Interviewer: The target is a Surface-adhesin protein E-like domain-containing protein from a Betaproteobacteria bacterium.

Its sequence is MKKLCALALLLTVHGAQADWVALAEQNGATFYIDLQTVTGSGELRQVWEMMDMPQPDAEGVRSVRFQMEYDCKGKRSRGLEMLAFADSMSAGKELARLGEDPEGWEDIESGSLYDKRLRAACGK

The starting antibody Fv, numbered sequentially along each chain, is VH: QVQLQQSGAELVKPGASVKLSCKASGYFFHYQSMNWVRQRPEQGLEWIGWIKPSGGDTQYNEKFKGKATLTTDTSSSTAYMQLSRLTSEDSAVYFCARYHLIDQTIYWGQGTLVTVSA VL: DIVMTQSPATLSVTPGDRVSLSCRASQSIGTVLHWYQQKSHESPRLLIKYASTLISGIPSRFSGSGSGSDFTLSINSVEPEDVGVYYCQNDGNAPWTFGAGTKLELK

Modelled complex:
């Protein structure tokens, strides 16, 4: 019963910093996941991810931070929010912000990058 | 599913106009420019132009200026191409294609057959 | 406009063959060159972007090389499902331009 006091102090200390873990490189971009942002219960997990590019694209986007929801048993994903940035690693000017995807869930193909991201978010 | 769904085949007379549609579905898909490509029978691919989802900016292949007009409706994630003053030379399959930023690939619609016949 | 010239026009192969498809640009486009596969009655599918970057989900038997004005798509062991037409595309300066295609067919 007394461990809540110590845990509350640790949460206060850690609340300001992202912890980006590199998962993969694909098509010249590096994909990161922040496992400290994993939330959810049962078979559903929400997590923040990031795609970082070595050069800005034609729209001036250098990096993208996005929140995903994964169905760990059903092997499906959907996007909740995306923010696009002018500089590497979600730095610089926010160029765009998109909210929850109205189309909902997409199936995840085994062996895909989506599968790797799902496994990381689901702890597998 | 991430996909582009195009409107059905068109059979039209010379001199008419037609408006083709391309609806994007899938998360975060509607952010990038929509491209349009023509493929005439037994011929290769010809780029027509692109339109950005917001602001309405376009770029056209000079060959298609005055022939094609690109528009969008961001609230429905749908892009449109109107083809004007149709002739038999406009008979073709018309594709829409859009780059998906997170998937880092181009998705193509299934194509719309336009047949211009007297 | 940048003209993209593909050769050969048709390539007849046996499964397991190593093949190379050529694409030449009329002026330098750096590495801003993409390769597509189009199977009969289907839409084009992106195989390789920026001359050499293999798209996720495309079999590793496909590879691309080149820069400037000379580009090559290689298939190191052709499979029957690889039958189709292959297009290169300039995505450097507008307009986008495509080659006329190389038809890959079985003997």
């Amino acid at each position: 019963m007394k461990k809540l006091c110590a845990l509350a102090l640790l949460l206060t200390v850690h609340g300001a910093q992202a912890d980006w873990v590199a998962l993969a490189e694909q098509n010249g971009a590096t994909f990161y996941i922040d496992l400290q942002t994993v939330t959810g219960s049962g078979e559903l997990r929400q997590v923040w991810e990031m795609m970082d590019m070595p050069q800005p694209d034609a729209e001036g986007v250098r990096s993208v931070r996005f929140q995903m929801e994964y169905d760990c048993k059903g092997k499906r994903s959907r996007g909740l929010e995306m923010l696009a940035f002018a500089d590497s690693m979600s730095a610089g000017k926010e160029l765009a912000r998109l909210g929850e995807d109205p189309e909902g869930w997409e199936d995840i193909e085994s062996g895909s990058l989506y599968d790797k991201r799902l496994r990381a978010a689901c702890g597998k | 599913q991430v996909q582009l769904q195009q409107s059905g085949a068109e059979l039209v007379k010379p001199g008419a106009s037609v408006k083709l549609s391309c609806k994007a579905s899938g998360y975060f898909f509607h952010y990038q420019s929509m491209n349009w490509v023509r493929q005439r029978p037994e011929q290769g691919l010809e780029w027509i132009g692109w339109i950005k989802p917001s602001g309405g900016d376009t770029q056209y292949n000079e060959k298609f200026k005055g022939k094609a007009t690109l528009t969008t409706d961001t609230s429905s994630s749908t892009a449109y191409m109107q083809l004007s003053r149709l002739t038999s030379e406009d008979s073709a399959v018309y594709f829409c294609a859009r780059y998906h930023l997170i998937d880092q690939t181009i998705y193509w619609g299934q194509g719309t057959l336009v047949t211009v016949s007297a | 406009d940048i003209v993209m010239t593909q050769s050969p026009a048709t390539l007849s192969v046996t499964p397991g063959d190593r093949v190379s498809l050529s694409c030449r640009a009329s002026q330098s486009i750096g590495t801003v060159l993409h390769w597509y596969q189009q199977k009969s009655h289907e839409s084009p599918r992106l195989l390789i972007k920026y001359a050499s970057t293999l798209i996720s989900g495309i079999p590793s038997r496909f590879s691309g090389s080149g820069s400037g004005s000379d580009f090559t798509l290689s298939i190191n062991s052709v499979e029957p499902e690889d039958v189709g037409v292959y297009y290169c595309q300039n995505d450097g300066n507008a307009p986008w331009t495509f080659g006329a295609g190389t038809k890959l067919e079985l003997k």

Designer: All structures here are predicted, and every shift in binding is a model's assessment of those structures, not a measurement.

Interviewer: The first candidate combines VH F28I, I102D and D103N. What do the original residues touch?

Designer: VH F28 lies against target F66, G79, E81 and M82, VH I102 against target V64, F66 and M82, and VH D103 hydrogen-bonds to target Y114. The candidate ranks worse than the start. It docks differently: VH I28 only grazes target M82, VH D102 meets target L98, and VH N103 has no lasting partner. Shrinking one nonpolar side chain and charging another probably weakens the grip around target F66.

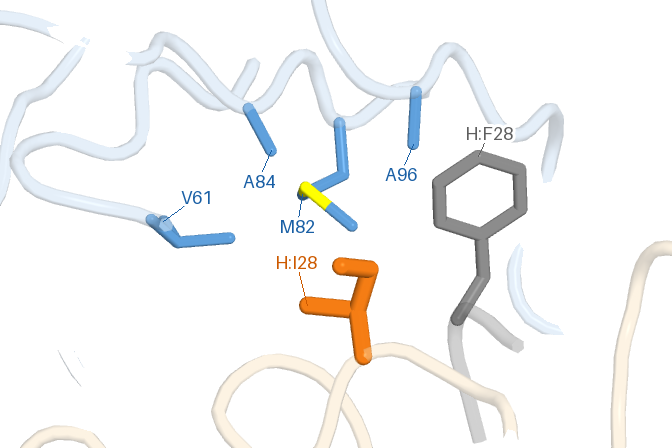
VH F28I near target V61, M82, A84 and A96, with the old binder laid onto the new pose, the old side chain gray, the new one orange and target residues blue. In every panel, a dashed line is a polar contact in that particular model; the text goes by what most predictions agree on, which may be fewer bonds.

Interviewer: What about VH Y31L and L101F with VL L54I?

Designer: VH Y31 rests on target M82, A96 and L98, VH L101 on target M51, M53 and V64, and VL L54 just brushes target N27. This is a far poorer predicted binder. No reliable pose emerges, so contacts cannot show which change is responsible.

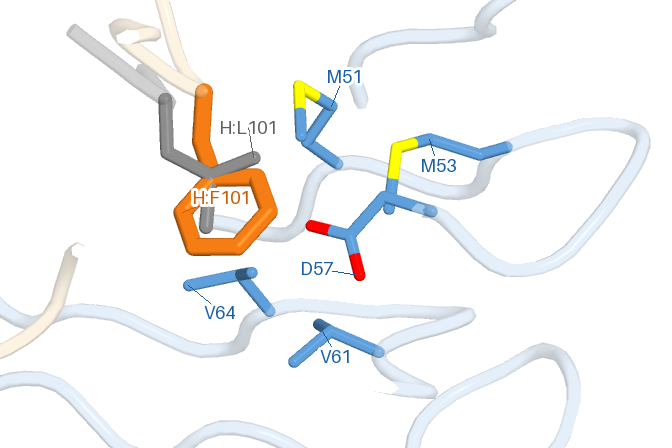
VH L101F with target M51, M53, D57, V61 and V64.

Interviewer: And VH L101I alone, replacing that leucine against target M51, M53 and V64?

Designer: It ranks far better and becomes the best design so far. VH I101 sits against target V61 and V64, and the pose shifts. VH Q104 reaches target M53, and VH D103 and VL K49 gain hydrogen bonds to target N27, while VH Y27 leaves target M68 and Y114. Isoleucine is leucine's size but branches nearer the backbone, which may seat CDR-H3 more snugly on this nonpolar patch.

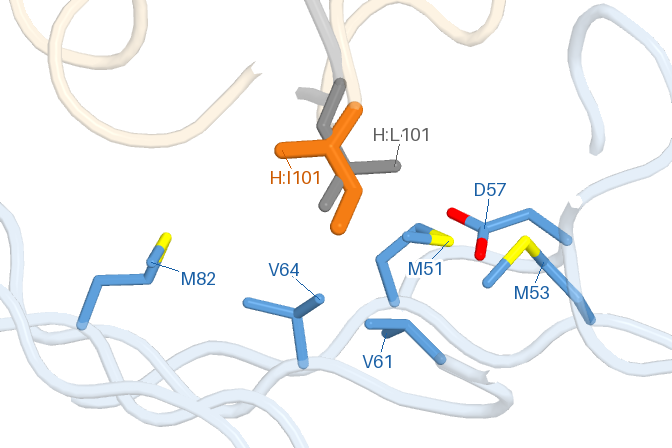
VH L101I with target M51, M53, V61, V64 and M82.

Interviewer: On that design, what do VH Y27L, I101Y and I102F do?

Designer: VH Y27 contacts target G79, L98, G99 and D101, with hydrogen bonds to target E81, L98, G99 and E106. VH I101 touches target V61 and V64, and VH I102 target V64 and F66. The calculation strongly disfavors the trio. In a different pose, VH L27 meets target E59, VH Y101 lies along target M82, L98 and E100 to P102, and VH F102 touches target L98. The rings may be too bulky for the isoleucines' site, though the lost tyrosine could also matter.

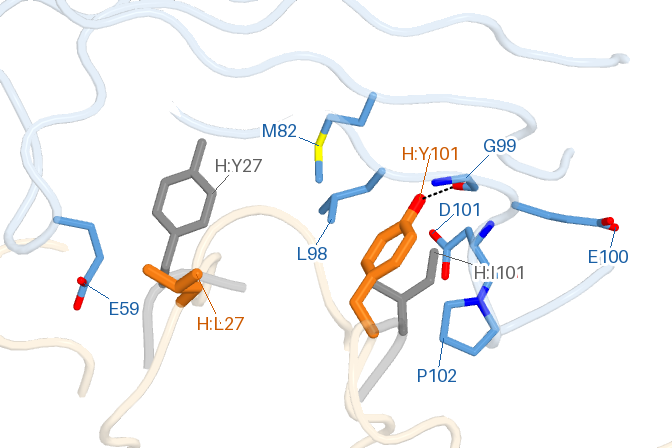
VH I101Y and Y27L near target E59, M82, L98 and P102, with the old binder laid onto the new pose.

Interviewer: VL K49F changes a framework lysine that leans on target N27 and hydrogen-bonds to its backbone. What happens?

Designer: It is expected to help and is carried forward. VL F49 hardly reaches target N27, so its own contacts do not explain the gain. However, VH Y99 now touches and hydrogen-bonds to target D57, and the VH Q104 backbone bonds to target N27. The ring may help indirectly by supporting CDR-H3.

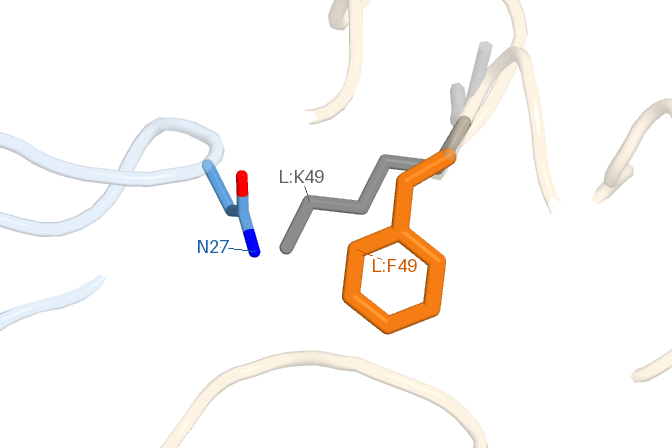
VL K49F beside target N27.

Interviewer: How about VH Y31F, S54D and I102M?

Designer: VH Y31 hydrogen-bonds to target E59 and rests on target A96 and L98, VH S54 has no regular partner, and VH I102 touches target V64 and F66. The combination is computed to be unfavorable. VH F31 keeps the packing but lacks the hydroxyl for that bond, VH D54 finds nothing, and VH M102 retains only target F66. Either loss might outweigh the new contacts of VH D103 and Q104 with target Q26 and A29.

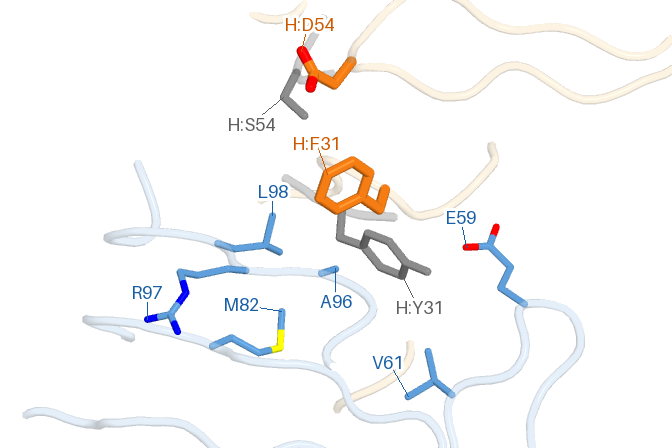
VH Y31F and S54D with target E59, A96 and L98.

Interviewer: What does VH Y27R do?

Designer: In the best design so far, that tyrosine lies against target M68 and Y114. The change ranks about level and is not kept. VH R27 hydrogen-bonds to target S77 and the E106 backbone and touches target E106 and Y114, while VH F28 gains target F66. The new contacts seem only to offset the loss of target M68.

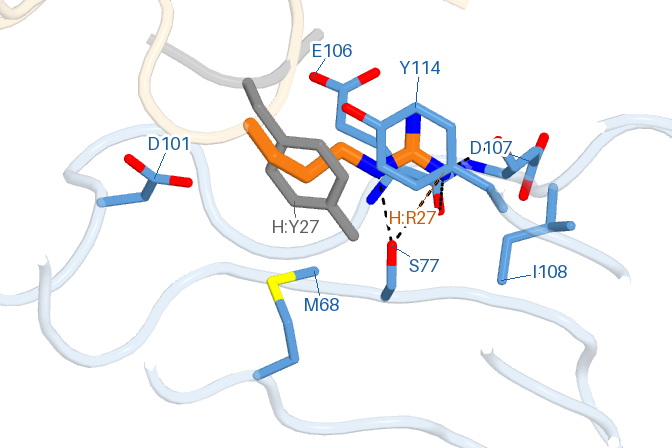
VH Y27R with target M68, S77, E106 and Y114.

Interviewer: And VH H30Q, where the histidine rests on target P102?

Designer: It is computed to be roughly neutral and is left out. VH Q30 only skims the proline, while VH Q104 picks up target A29. The histidine's contact probably contributes little.

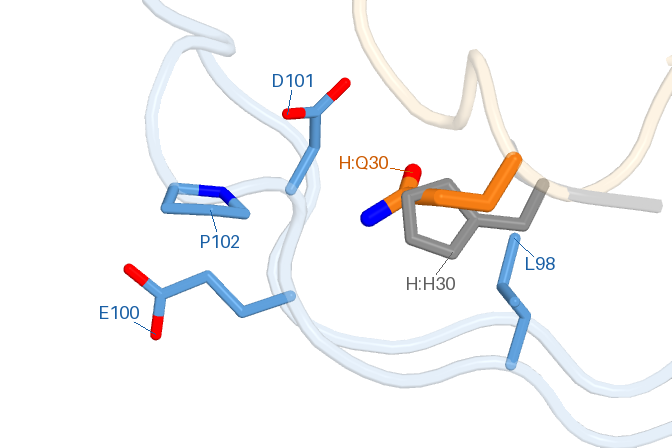
VH H30Q near target L98, D101 and P102.

Interviewer: VL T31R replaces a threonine that grazes target Q55. How does it fare?

Designer: It is expected to hurt. VL R31 forms no persistent contact, and so small a difference does not really explain the result.

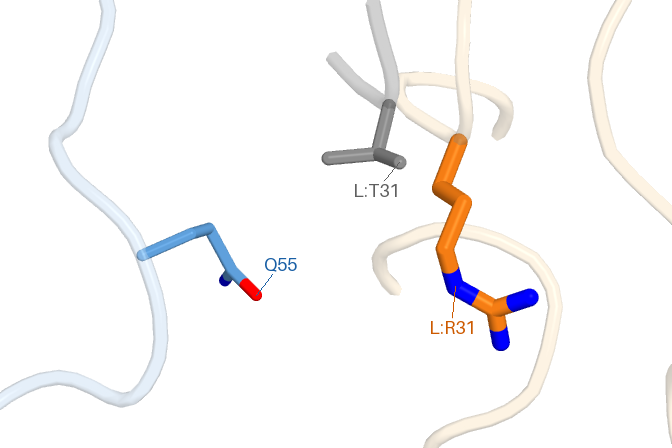
VL T31R beside target Q55.

Interviewer: What about VH Y27T and H30R with VL P95T?

Designer: VH Y27 touches target M68 and Y114, VH H30 touches target P102, and VL P95 has no stable target contact. The calculation favors this candidate, and all three changes carry forward. VH T27 keeps target M68, VH R30 spans target P102 and E103, and VL T95 still has no partner. VH F28, I101 and I102 gain target F66, M82 and F31 respectively, though contacts with target D57, E103 and E106 lapse elsewhere. Fuller nonpolar packing and a positive charge near an acidic loop are plausible reasons, but no single change can take the credit.

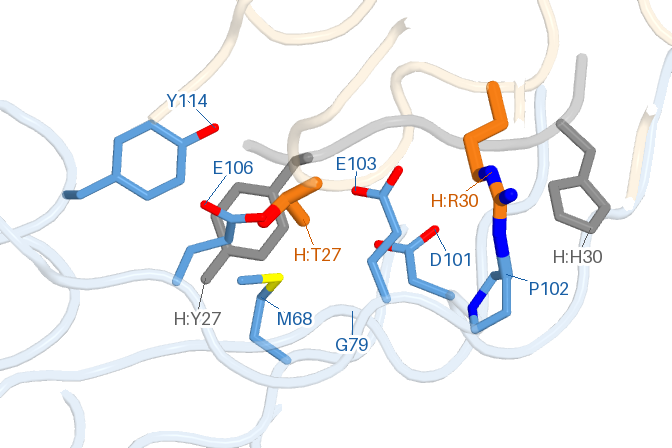
VH Y27T and H30R with target M68, P102, E103 and Y114.

Interviewer: VH I102 now touches target F31, V64, F66 and M82. What does VH I102R do?

Designer: It makes a poorer predicted binder. VH R102 forms a salt bridge with target E49, hydrogen-bonds to target Y70 and lies along target F66, M68 and Y114. But it approaches the likewise positive target R117, and VH I101 loses target M82. The new bonds probably cannot repay the repulsion and the cost of placing a charge among nonpolar residues.

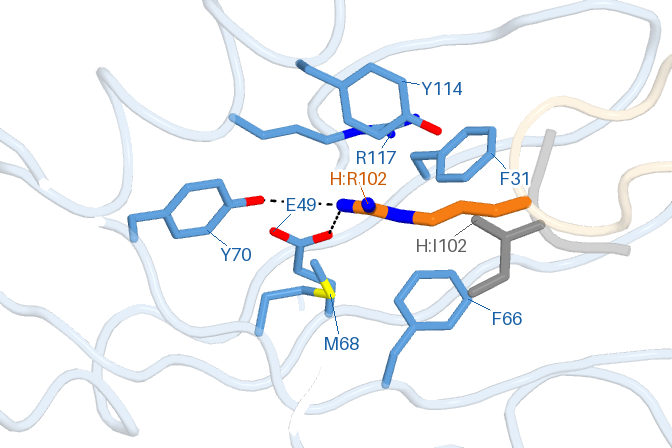
VH I102R with target E49, F66, Y70 and R117.

Interviewer: How do VH F28H and Q104L with VL I55H compare?

Designer: VH F28 contacts target F66, G79, E81, M82 and D101. VH Q104 rests on target M51 and M53 and bonds through its backbone to target N27, which VL I55 also touches. Together the changes rank worse. The pose shifts, and VH H28 moves toward target M68, S77, E106 and Y114, with VH F29 taking over target F66 and G79. VH L104 keeps only target M53, while VL H55 adds a hydrogen bond to target N27. Swapping a well-seated phenylalanine for a more polar ring may be part of the cost.

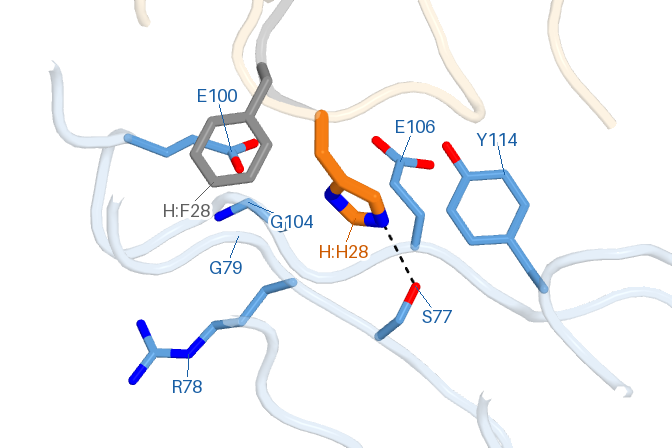
VH F28H with target S77, G79, G104, E106 and Y114.

Interviewer: And VH T27Y, R30N and D103E?

Designer: VH T27 touches target M68, VH R30 touches target P102 and E103, and VH D103 hydrogen-bonds to target N27 and Y114. The calculation disfavors them. VH E103 preserves both bonds, but VH Y27 offers only a backbone bond to target D101, and VH N30 loses contact. VH K23 gains a salt bridge to target E103, yet VH F28 slips off target F66 and E81, and VH I102 off target F31. Looser packing is a likely cause.

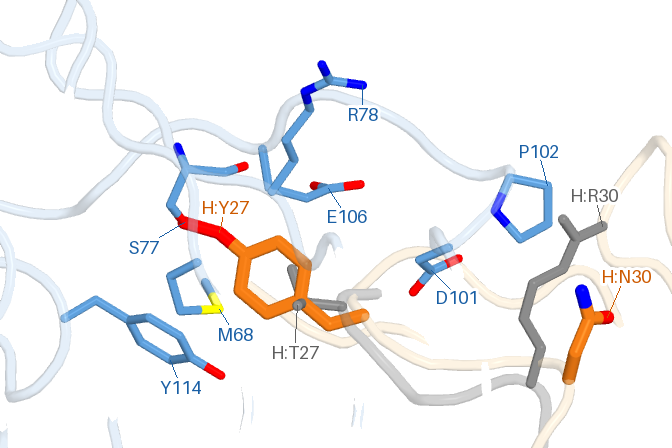
VH T27Y and R30N with target M68, D101, P102 and Y114.

Interviewer: What happens with VH R30P, I101L and I102P?

Designer: VH R30 lies on target P102 and E103, VH I101 on target M53, V61, V64 and M82, and VH I102 on target F31, V64, F66 and M82. This is expected to hurt a great deal. VH L101 stays well packed, trading target V61 for M51, but both prolines make only glancing contacts. Proline is short and restricts the backbone, so it probably leaves the nonpolar site underfilled and may distort the loops.

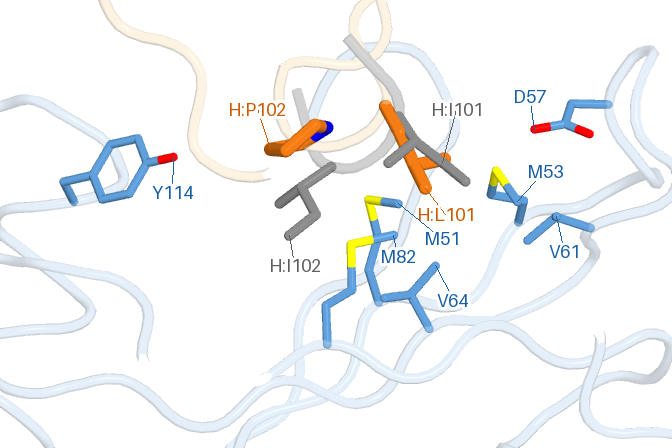
VH I101L and I102P with target M51, M53, V61, V64 and M82.

Interviewer: What about VH T27Y and Y31F with VL I55L?

Designer: The current residues touch target M68, L98 and N27, respectively. The set ranks worse. VH Y27 hydrogen-bonds to the backbone of target E81, M82, L98 and G99, VH F31 spreads over target M82, A84, A96 and L98, and VL L55 stays on target N27. Meanwhile VH F28 loses its packing on target E81 and D101, and VH R30 leaves target P102. The tyrosine seems to compete with its neighbor for the same surface.

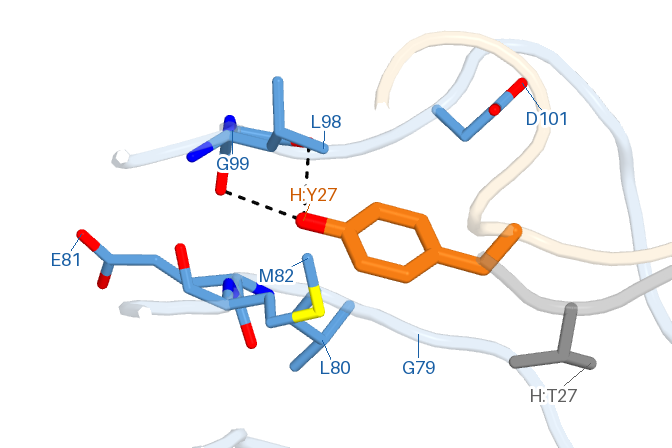
VH T27Y with target G79, E81, M82, L98 and G99.

Interviewer: And VL I55M alone, at that contact with target N27?

Designer: The predicted binding is essentially unchanged, so isoleucine stays. VL M55 touches the same asparagine, although VH I102 loses target F31. This contact appears to tolerate either nonpolar shape.

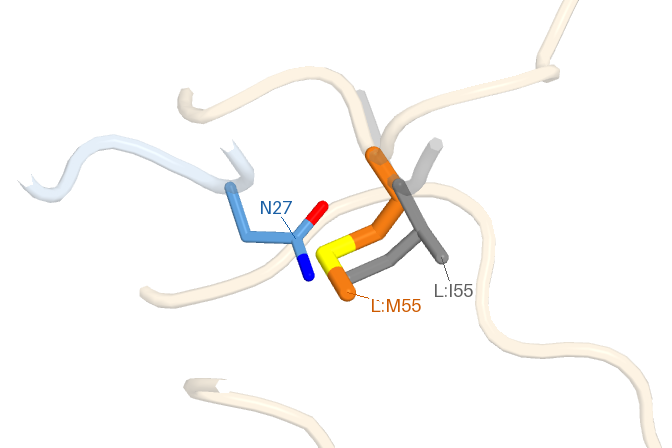
VL I55M beside target N27.

Interviewer: What does VH I102L do to the isoleucine's contacts with target F31, V64, F66 and M82?

Designer: It ranks about the same and is not adopted. VH L102 holds target V64 and F66 and exchanges target F31 and M82 for M51. Similar size and oiliness probably suffice here, whereas the same two residues rank far apart at VH 101.

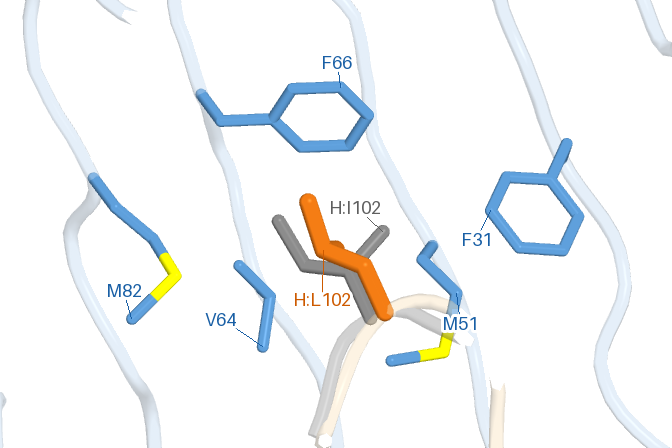
VH I102L with target F31, M51, V64, F66 and M82.

Interviewer: Which design is best overall?

Designer: The one carrying VH Y27T, H30R and L101I with VL K49F and P95T. It is a far better predicted binder than the start, and its modelled interface is confident.

Its sequence is VH: QVQLQQSGAELVKPGASVKLSCKASGTFFRYQSMNWVRQRPEQGLEWIGWIKPSGGDTQYNEKFKGKATLTTDTSSSTAYMQLSRLTSEDSAVYFCARYHIIDQTIYWGQGTLVTVSA VL: DIVMTQSPATLSVTPGDRVSLSCRASQSIGTVLHWYQQKSHESPRLLIFYASTLISGIPSRFSGSGSGSDFTLSINSVEPEDVGVYYCQNDGNATWTFGAGTKLELK

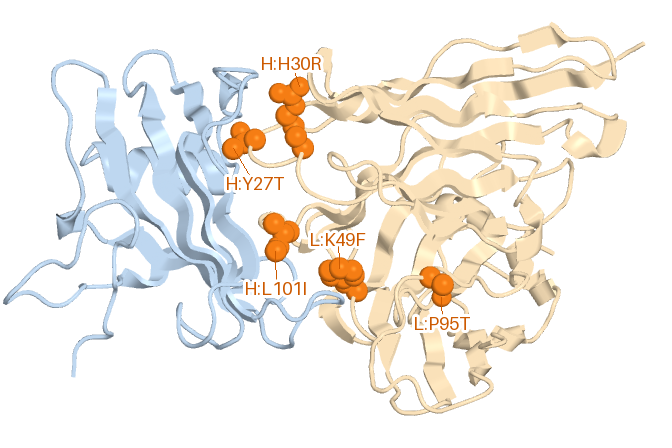
The whole final complex, with the target pale blue, the binder pale orange and side chains that differ from the start as orange spheres.

Interviewer: So what does this target want from a binder?

Designer: The predictions favor medium-sized aliphatic side chains on the patch formed by target F31, M53, V61, V64, F66 and M82: isoleucine at VH 101, and isoleucine or leucine at VH 102. Beside them, they favor keeping VH F28 across target F66, G79 and M82. VH T27 and R30 fit alongside it, though their benefit appears only as part of a group.

Around that core, VH Y99 hydrogen-bonds to target D57, VH D103 to target Y114, and the backbones of VH D103, VH Q104 and VL S56 to target N27. Phenylalanine is favored over lysine at VL 49, apparently indirectly, and VL 55 accepts isoleucine or methionine.

The calculation disfavors arginine at VH 102 or VL 31. It also disfavors the combinations that put aromatic rings at VH 101 or 102, put aspartate or proline at VH 102, or replace VH F28 or Y31, though individual blame there is uncertain. Extra hydrogen bonds or salt bridges are not expected to help when they come at the expense of the central packing.